# Mutating a nanobody against the phosphocarrier protein HPr

The target was an HPr family phosphocarrier protein from Gammaproteobacteria. Its binding site was a largely helical surface bordered by loops, with hydrophobic side chains lying among polar and charged ones.

Target sequence: MKMETARVTNPQGLHARSAATIVKLATLFESSIELKNGAKVANAKNIMALLLLEASKGTQLTVCTDGIDEAQALAQMIRLIEDNFGETSTPSP

Starting nanobody sequence: QLQLVESGGGLVQAGGSMRLSCAASRNIDDYAVGWHRQAPGKQRELVAKIVDDEIFYADSVKGRFTISRDNTKNTVYLQMNSLKVEDTAVYYCAAREYFTQESYWGQGTQVTVSS

Backbone model:
């Protein structure tokens, strides 16, 4: 098992689009993946559980991975969170 | 029900190349699709998986195998280069629907690498 923390920095926090992005990435890995916000725990492959984390901007999320690809799963999850779930400002036309 | 059919397996000399195909019976946009393999007497192991733009490779095949997807043909490919005797296995196509997490498996195709 491996674990690391990352801070949510995107303005909207963990919402429907970012939760779907997490689920898709988590589905790449065989390991179990959990995201924690204090006492709230979510399976990263369960979109409804992720939404219930209520992880707003500034939240410190703990990512826990356990399995054969746990190191890669952890690194990619941390990178996704730190990259604002791939959400960037859209340029004006 | 999603159905997956593998093709392209067979006999190849070590150092050679082979391409496997996995044809899906329907659109695969909402699925993670990948390849697993099982050598005789061993547990099934993940070889490669593709999710949108993200790709995973097992360390044992990294740099030698390439997974790709053609959504217009609902087909996923595994290009295997620099094949080794230890790559000999039955190769299975597998898919997992993102939001239900339901899994679907093909019947497998034999790949045999001779020295």
């Amino acid at each position: 098992m491996k674990m690391e923390t990352a801070r949510v920095t995107n303005p909207q926090g963990l919402h429907a689009r970012s939760a779907a992005t997490i689920v898709k990435l988590a589905t790449l890995f065989e390991s179990s993946i959990e995201l924690k916000n204090g006492a709230k725990v979510a399976n990263a492959k369960n979109i409804m559980a992720l939404l219930l984390l209520e992880a707003s901007k500034g939240t410190q999320l703990t990512v826990c991975t356990d399995g054969i690809d746990e190191a890669q799963a952890l690194a990619q999850m941390i990178r996704l969170i730190e990259d604002n779930f791939g959400e960037t400002s859209t340029p004006s036309p | 029900q999603l159905q997956l059919v593998e093709s392209g397996g067979g006999l190849v000399q070590a150092g050679g190349s082979m391409r496997l195909s996995c044809a899906a019976s329907r659109n695969i946009d909402d699925y993670a699709v990948g390849w697993h393999r099982q050598a005789p007497g061993k547990q099934r192991e993940l070889v490669a998986k593709i999710v949108d733009d993200e790709i995973f490779y097992a360390d044992s095949v990294k740099g030698r195998f390439t997974i790709s997807r053609d959504n217009t043909k609902n087909t996923v490919y595994l290009q295997m280069n620099s094949l080794k005797v230890e790559d000999t296995a039955v190769y299975y196509c597998a898919a997992r629907e993102y939001f239900t997490q339901e899994s679907y498996w093909g019947q497998g195709t034999q790949v045999t690498v001779s020295s």

All structures were computer models, and all effects on binding were predicted from them rather than measured. Residues are numbered sequentially along each chain, not by an antibody scheme.

In the starting model, the nanobody's CDR loops met a target helix bearing Ala20, Val23, Lys24, Thr27 and Leu28, and CDR3 also reached the target's Lys45 and Ile47. Each design mutated the parent sequence, meaning the best nanobody so far, and was compared with it. Mutations were carried forward only where stated.

1. Val51Asp changed a CDR2 residue that rested against the target's Lys24 and Leu28. In the prediction, it appeared to impair binding severely. No reliable complex was modelled, so the new contacts were unknown. A nearby lysine can make aspartate look attractive, but burying a charge beside leucine probably cost more than any pairing could repay.

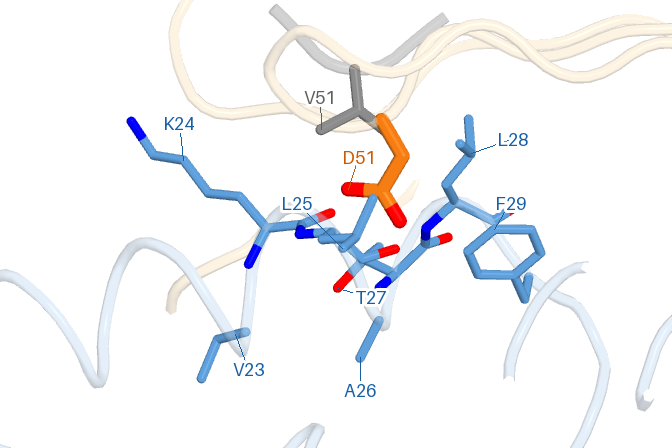
Val51Asp on the parent's pose, with the old side chain gray, the new one orange and target residues, including Lys24 and Leu28, blue. The close-ups each come from a single predicted structure, whose polar contacts are dashed; some don't hold up in repeat predictions, and the text doesn't count them.

2. Phe56Thr replaced a CDR2 ring that lay against the target's Leu28. It was predicted to be highly detrimental to binding. The nanobody could not be placed with confidence, perhaps because threonine was too short to cover the leucine as the ring had.

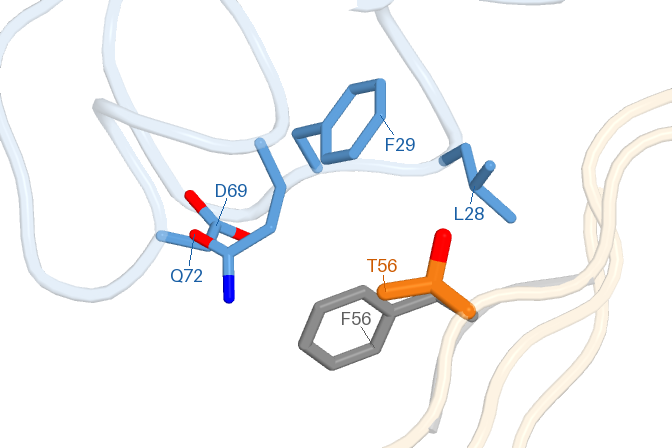
Phe56Thr on the parent's pose, near target Leu28 and Phe29.

3. Lys49Asp+Tyr98Asp altered two loops. Lys49 in CDR2 had hydrogen-bonded to the backbone of target Thr27 and touched Leu28, while Tyr98 in CDR3 had leaned on target Lys24 and Thr27. The variant was a far worse predicted binder than the parent sequence and gave no dependable pose. Aspartate cannot donate lysine's hydrogen bond and offers little nonpolar surface, but either mutation could have caused the loss.

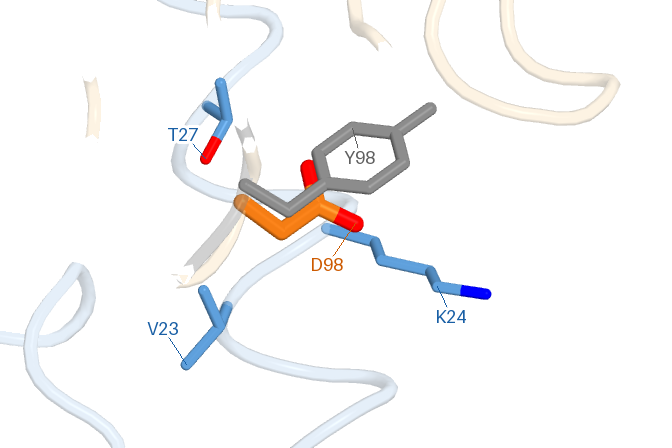
Tyr98Asp on the parent's pose, near target Val23, Lys24 and Thr27.

4. Asp52Thr exchanged the CDR2 residue that formed a salt bridge with the target's Lys24. Relative to the parent sequence, computed binding deteriorated sharply. The binding geometry was left uncertain, but a neutral threonine cannot form a salt bridge, which suggested that this charge pair was an important anchor.

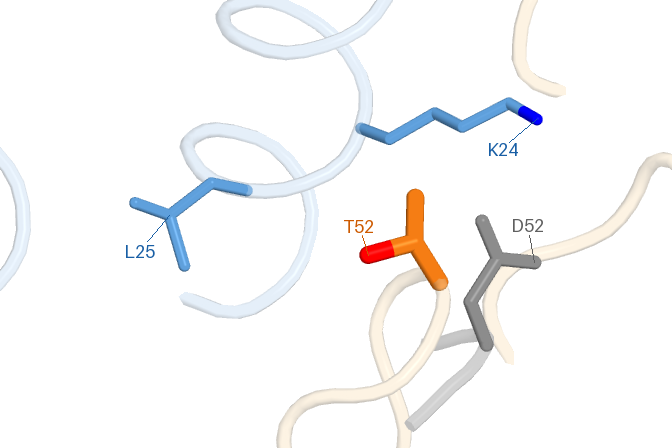
Asp52Thr on the parent's pose, near target Lys24 and Leu25.

5. Ile50Met changed a CDR2 residue that only grazed the target's Leu28. The prediction was that binding would be essentially untouched. Methionine made the same marginal contact, so the position probably contributed little directly. Elsewhere, the nanobody's Arg96 came close to the like-charged target Lys45.

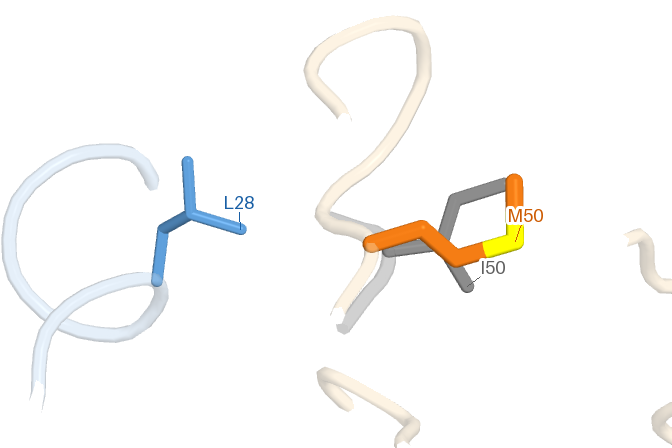
Ile50Met beside target Leu28.

6. Arg96Phe replaced a CDR3 arginine that sat against the target's Thr27. It appeared to weaken predicted binding greatly, and no trustworthy pose emerged. A rigid ring may have fitted poorly where a flexible chain with a charged tip had lain against a polar part of the target.

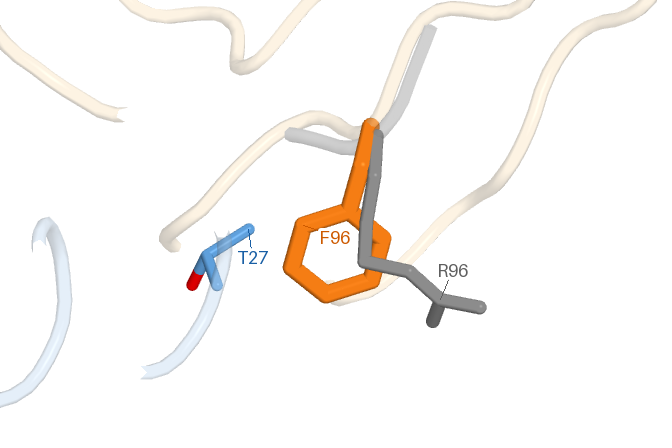
Arg96Phe on the parent's pose, beside target Thr27.

7. Gln101Tyr altered a CDR3 residue that hydrogen-bonded to target Thr27 and pressed against target Lys45. It was predicted to be very harmful to binding, and its contacts could not be assigned reliably. Tyrosine can also form hydrogen bonds, but its bulky ring probably could not put the hydroxyl where the amide had been.

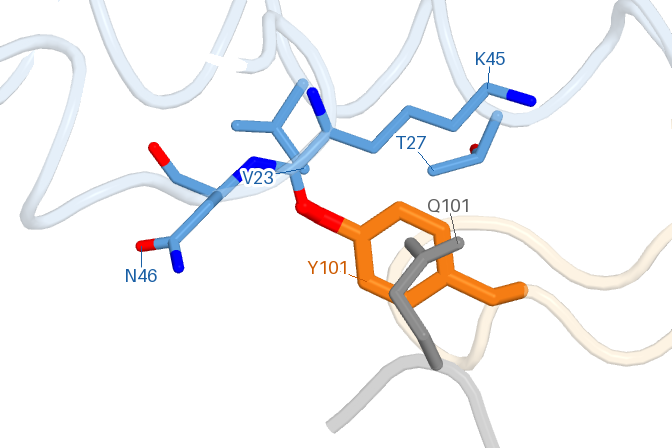
Gln101Tyr near target Thr27, Lys45 and Asn46.

8. Phe56His returned to the ring lying against the target's Leu28. The variant was a better predicted binder and became the parent sequence. Histidine kept the leucine contact and added a hydrogen bond to target Asp69. Taken with the threonine result, this suggested that a polar group was useful here provided a ring remained for packing.

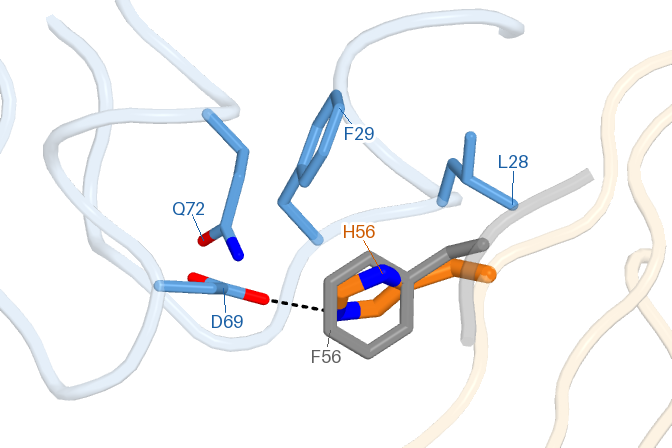
Phe56His among target Leu28, Phe29, Asp69 and Gln72.

9. Lys49Leu+Glu54Tyr changed two CDR2 residues. In the new parent, Lys49 formed a salt bridge with target Glu30 besides its Thr27 and Leu28 contacts, whereas Glu54 merely brushed target Leu28 and Gln76. Modelled binding deteriorated steeply, with no credible placement on the target. Leucine can supply neither the salt bridge nor the hydrogen bond, making it the likelier cause, although the mutations were not separated.

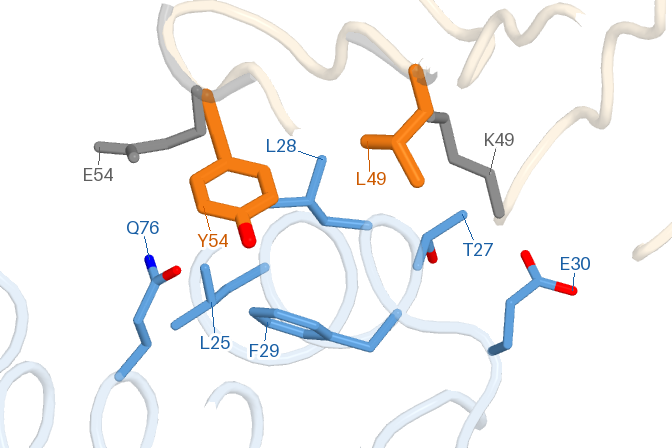
Lys49Leu+Glu54Tyr on the parent's pose, near target Thr27, Leu28, Glu30 and Gln76.

10. Phe99Ile replaced a CDR3 ring that covered the target's Ala20, Val23 and Ile47. The prediction was that binding would be badly compromised. No convincing complex was obtained to explain why. Isoleucine is hydrophobic too, so shape was the likely issue: it branches at the beta carbon, next to the backbone, and may have disturbed the loop.

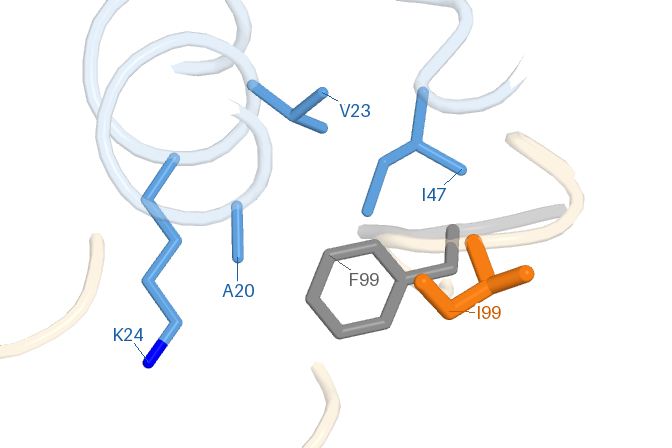
Phe99Ile near target Ala20, Val23 and Ile47.

11. Tyr98Ile+Gln101Asn shrank two CDR3 residues, the tyrosine lying on target Lys24 and Thr27 and the glutamine linking target Thr27 and Lys45. The pair appeared to impair predicted binding. Ile98 packed against target Val23 and Lys24, while Asn101 lost the hydrogen bond and only skimmed target Lys45 and Asn46. The nanobody's Lys49 also lost its bridge to target Glu30, and its Phe99 left target Val23. The shorter amide plausibly fell out of reach, though neither mutation was tested alone.

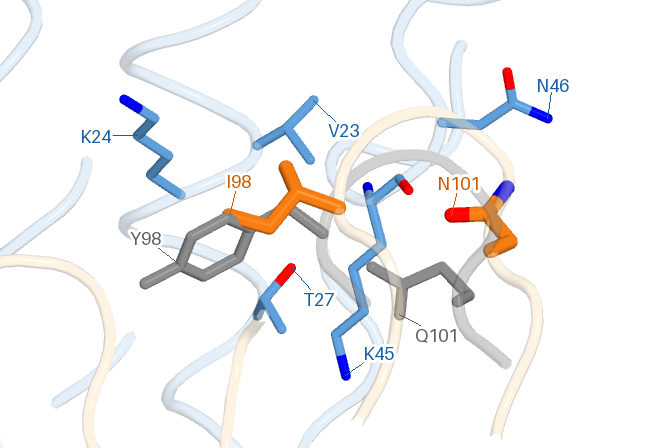
Tyr98Ile+Gln101Asn near target Val23, Lys24, Thr27 and Lys45.

12. Tyr98Ser+Gln101Trp changed the same residues, putting a small side chain by target Lys24 and Thr27 and a large one by Thr27 and Lys45. It was predicted to be strongly detrimental to binding, and the pose was unresolved. Serine may have offered too little packing, tryptophan too much bulk, or both.

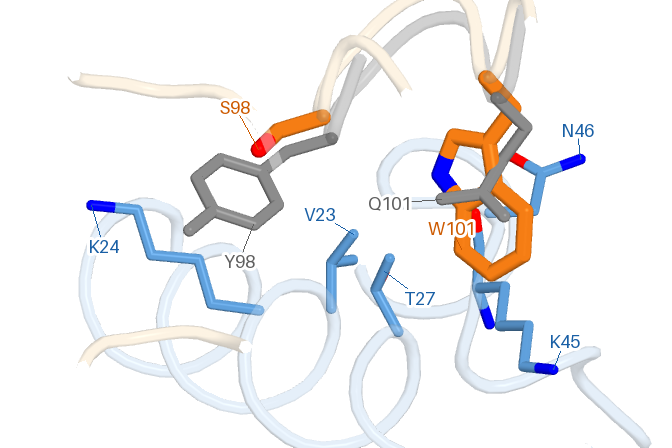
Tyr98Ser+Gln101Trp on the parent's pose, near target Lys24, Thr27 and Lys45.

13. Tyr98Val changed only the tyrosine that lay on target Lys24 and Thr27. The variant was a far better predicted binder and became the parent sequence. Val98 settled against target Val23 and Lys24, while the nanobody's Phe99 gave up its contact with that valine. In CDR2, Glu54 gained packing with target Leu25, and His56 with target Phe29 and Asp69. A compact, branched residue may have let the whole nanobody sit more snugly. The earlier double mutants had thus been a poor guide to whether tyrosine was needed.

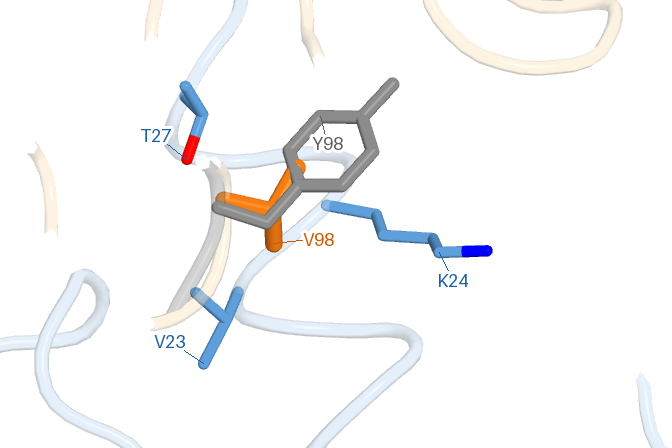
Tyr98Val beside target Val23, Lys24 and Thr27.

14. Val51Thr swapped a methyl group for a hydroxyl in the residue touching target Lys24 and Leu28. Relative to the parent sequence, predicted binding fell sharply. Thr51 kept both contacts, while the nanobody's Glu54 gained packing with target Leu28 and its His56 lost packing with target Asp69. These shifts hardly explained so large a loss. The likely cost was stripping water from a hydroxyl without giving it a new partner.

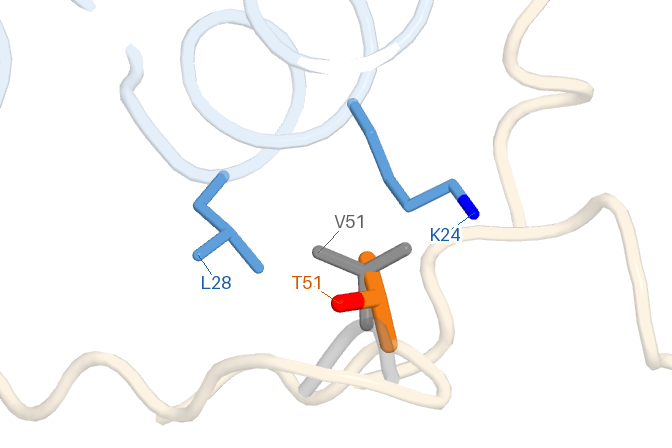
Val51Thr beside target Lys24 and Leu28.

15. Lys49Arg+Glu54Met replaced the lysine that engaged target Thr27, Leu28 and Glu30 and the glutamate that touched target Leu25. The prediction was that binding would improve, and both mutations entered the parent sequence. Arg49 kept the lysine's interactions and added a hydrogen bond to the backbone of target Leu28. Met54 lay across target Lys24 and Leu25, while the nanobody's Arg96 drew near the positive target Lys45. Arginine's extra donors and methionine's nonpolar chain could each have helped, but their shares were unknown.

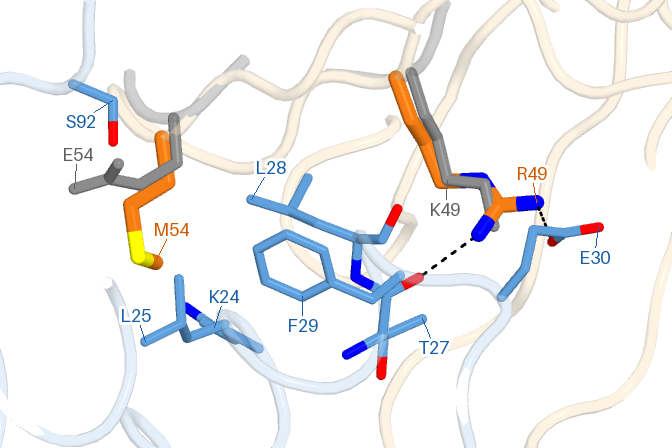
Lys49Arg+Glu54Met near target Lys24, Leu25, Thr27, Leu28 and Glu30.

16. Tyr57Val+Val98Thr changed a CDR2 tyrosine that scarcely reached target Gln72 and the valine on target Val23 and Lys24. The pair appeared to have no real effect on predicted binding and was not kept. Thr98 touched target Lys24 and Thr27, and the nanobody's Val57 and Ile55 made backbone hydrogen bonds to target Gln72 and Gln76, respectively. Position 98 may have depended more on shape than polarity, unless the new bonds masked a loss.

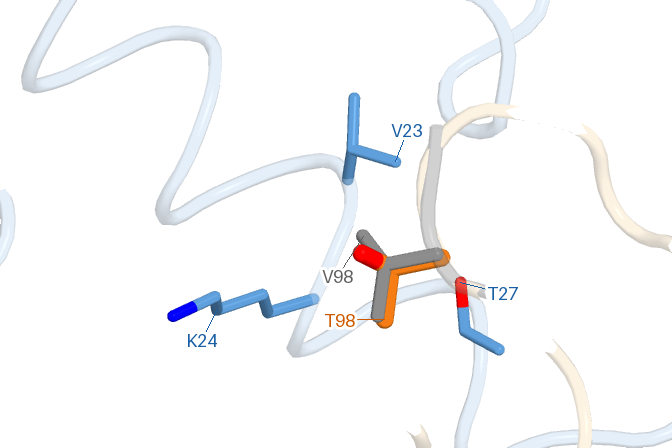
Val98Thr beside target Val23, Lys24 and Thr27.

17. His56Tyr replaced a ring that by now contacted target Leu28, Phe29, Asp69 and Gln72, hydrogen-bonding to the last two. It was predicted to be about neutral for binding, so histidine stayed. Tyrosine retained the packing without the hydrogen bonds, and the nanobody's Arg96 gained a salt bridge to target Glu30. Either that bridge compensated, or a polar ring mattered more than those particular bonds.

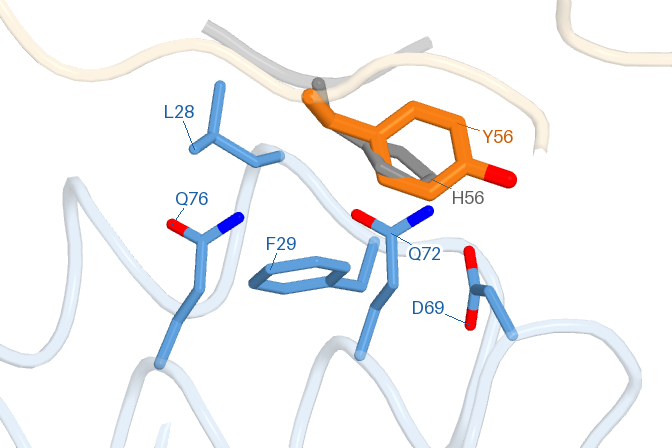
His56Tyr among target Leu28, Phe29, Asp69 and Gln72.

18. Phe99Leu changed the ring now resting on target Ala20 and Ile47. The variant was about as good a predicted binder as the parent sequence, which was retained. Leu99 kept only the contact with target Ile47, so an aromatic ring seemed dispensable. Leucine branches farther from the backbone than isoleucine, which might explain their different outcomes, although they were tried in different parents.

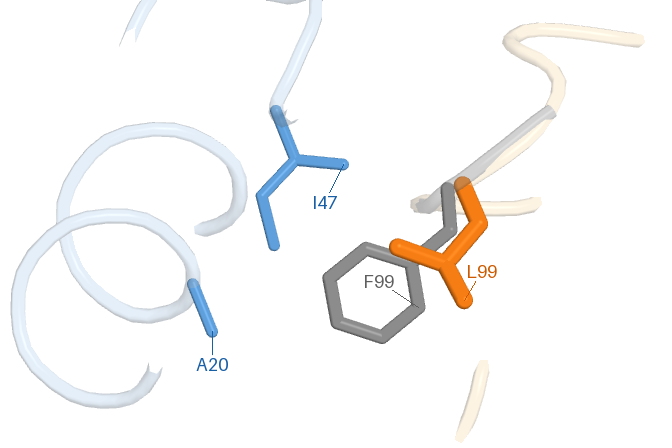
Phe99Leu beside target Ala20 and Ile47.

19. Arg49Gln+Val51Glu replaced the arginine bonded to target Glu30 and the Thr27 and Leu28 backbone, along with the valine on target Lys24 and Leu28. The prediction was that binding would be severely compromised, and no reliable arrangement was found. Losing the salt bridge and charging a nonpolar contact were both plausible causes.

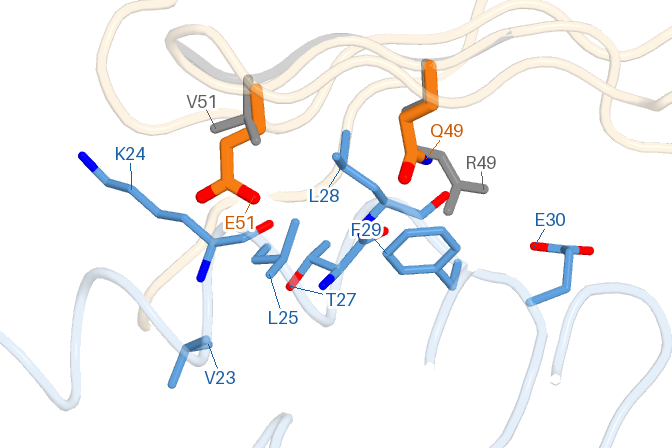
Arg49Gln+Val51Glu on the parent's pose, near target Lys24, Thr27, Leu28 and Glu30.

The best overall was design 15, carrying Lys49Arg+Glu54Met+Phe56His+Tyr98Val. It was predicted to bind far better than the starting nanobody, and its interface was modelled with confidence.

Final sequence: QLQLVESGGGLVQAGGSMRLSCAASRNIDDYAVGWHRQAPGKQRELVARIVDDMIHYADSVKGRFTISRDNTKNTVYLQMNSLKVEDTAVYYCAAREVFTQESYWGQGTQVTVSS

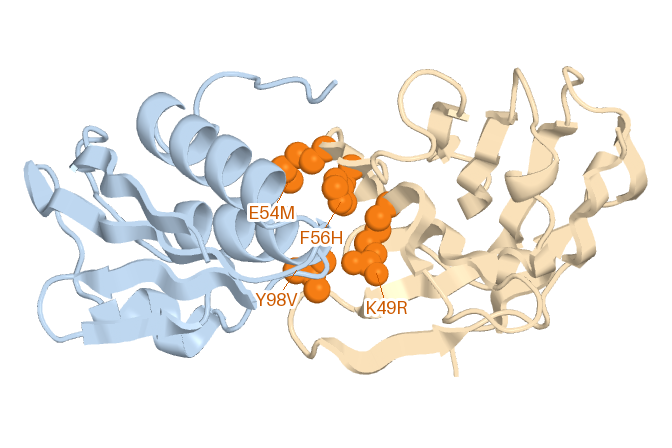
The final complex, with the target pale blue, the nanobody pale orange and side chains that differ from the start as orange spheres.

The predictions favored a binder that packed closely around the target's Lys24, Thr27 and Leu28 and paired with the charges on either side. In CDR2, that meant a long positive side chain at 49 for target Glu30 and the nearby backbone, nonpolar valine at 51, and aspartate at 52 for target Lys24. Methionine suited 54 alongside Arg49, and a polar ring, histidine or tyrosine, suited 56. Framework residues Leu46 and Asp59 also met target Glu30 and Gln72, respectively, but were never varied.

In CDR3, the predictions favored arginine at 96, a compact branched residue at 98, phenylalanine or leucine at 99 against target Ile47, and glutamine at 101 to bond with target Thr27. They argued against polarity at 51, losing the ring at 56, beta branching at 99, aromatic bulk at 96 or 101, and removing the charge at 52 or, judging only from paired mutations, the positive charge at 49.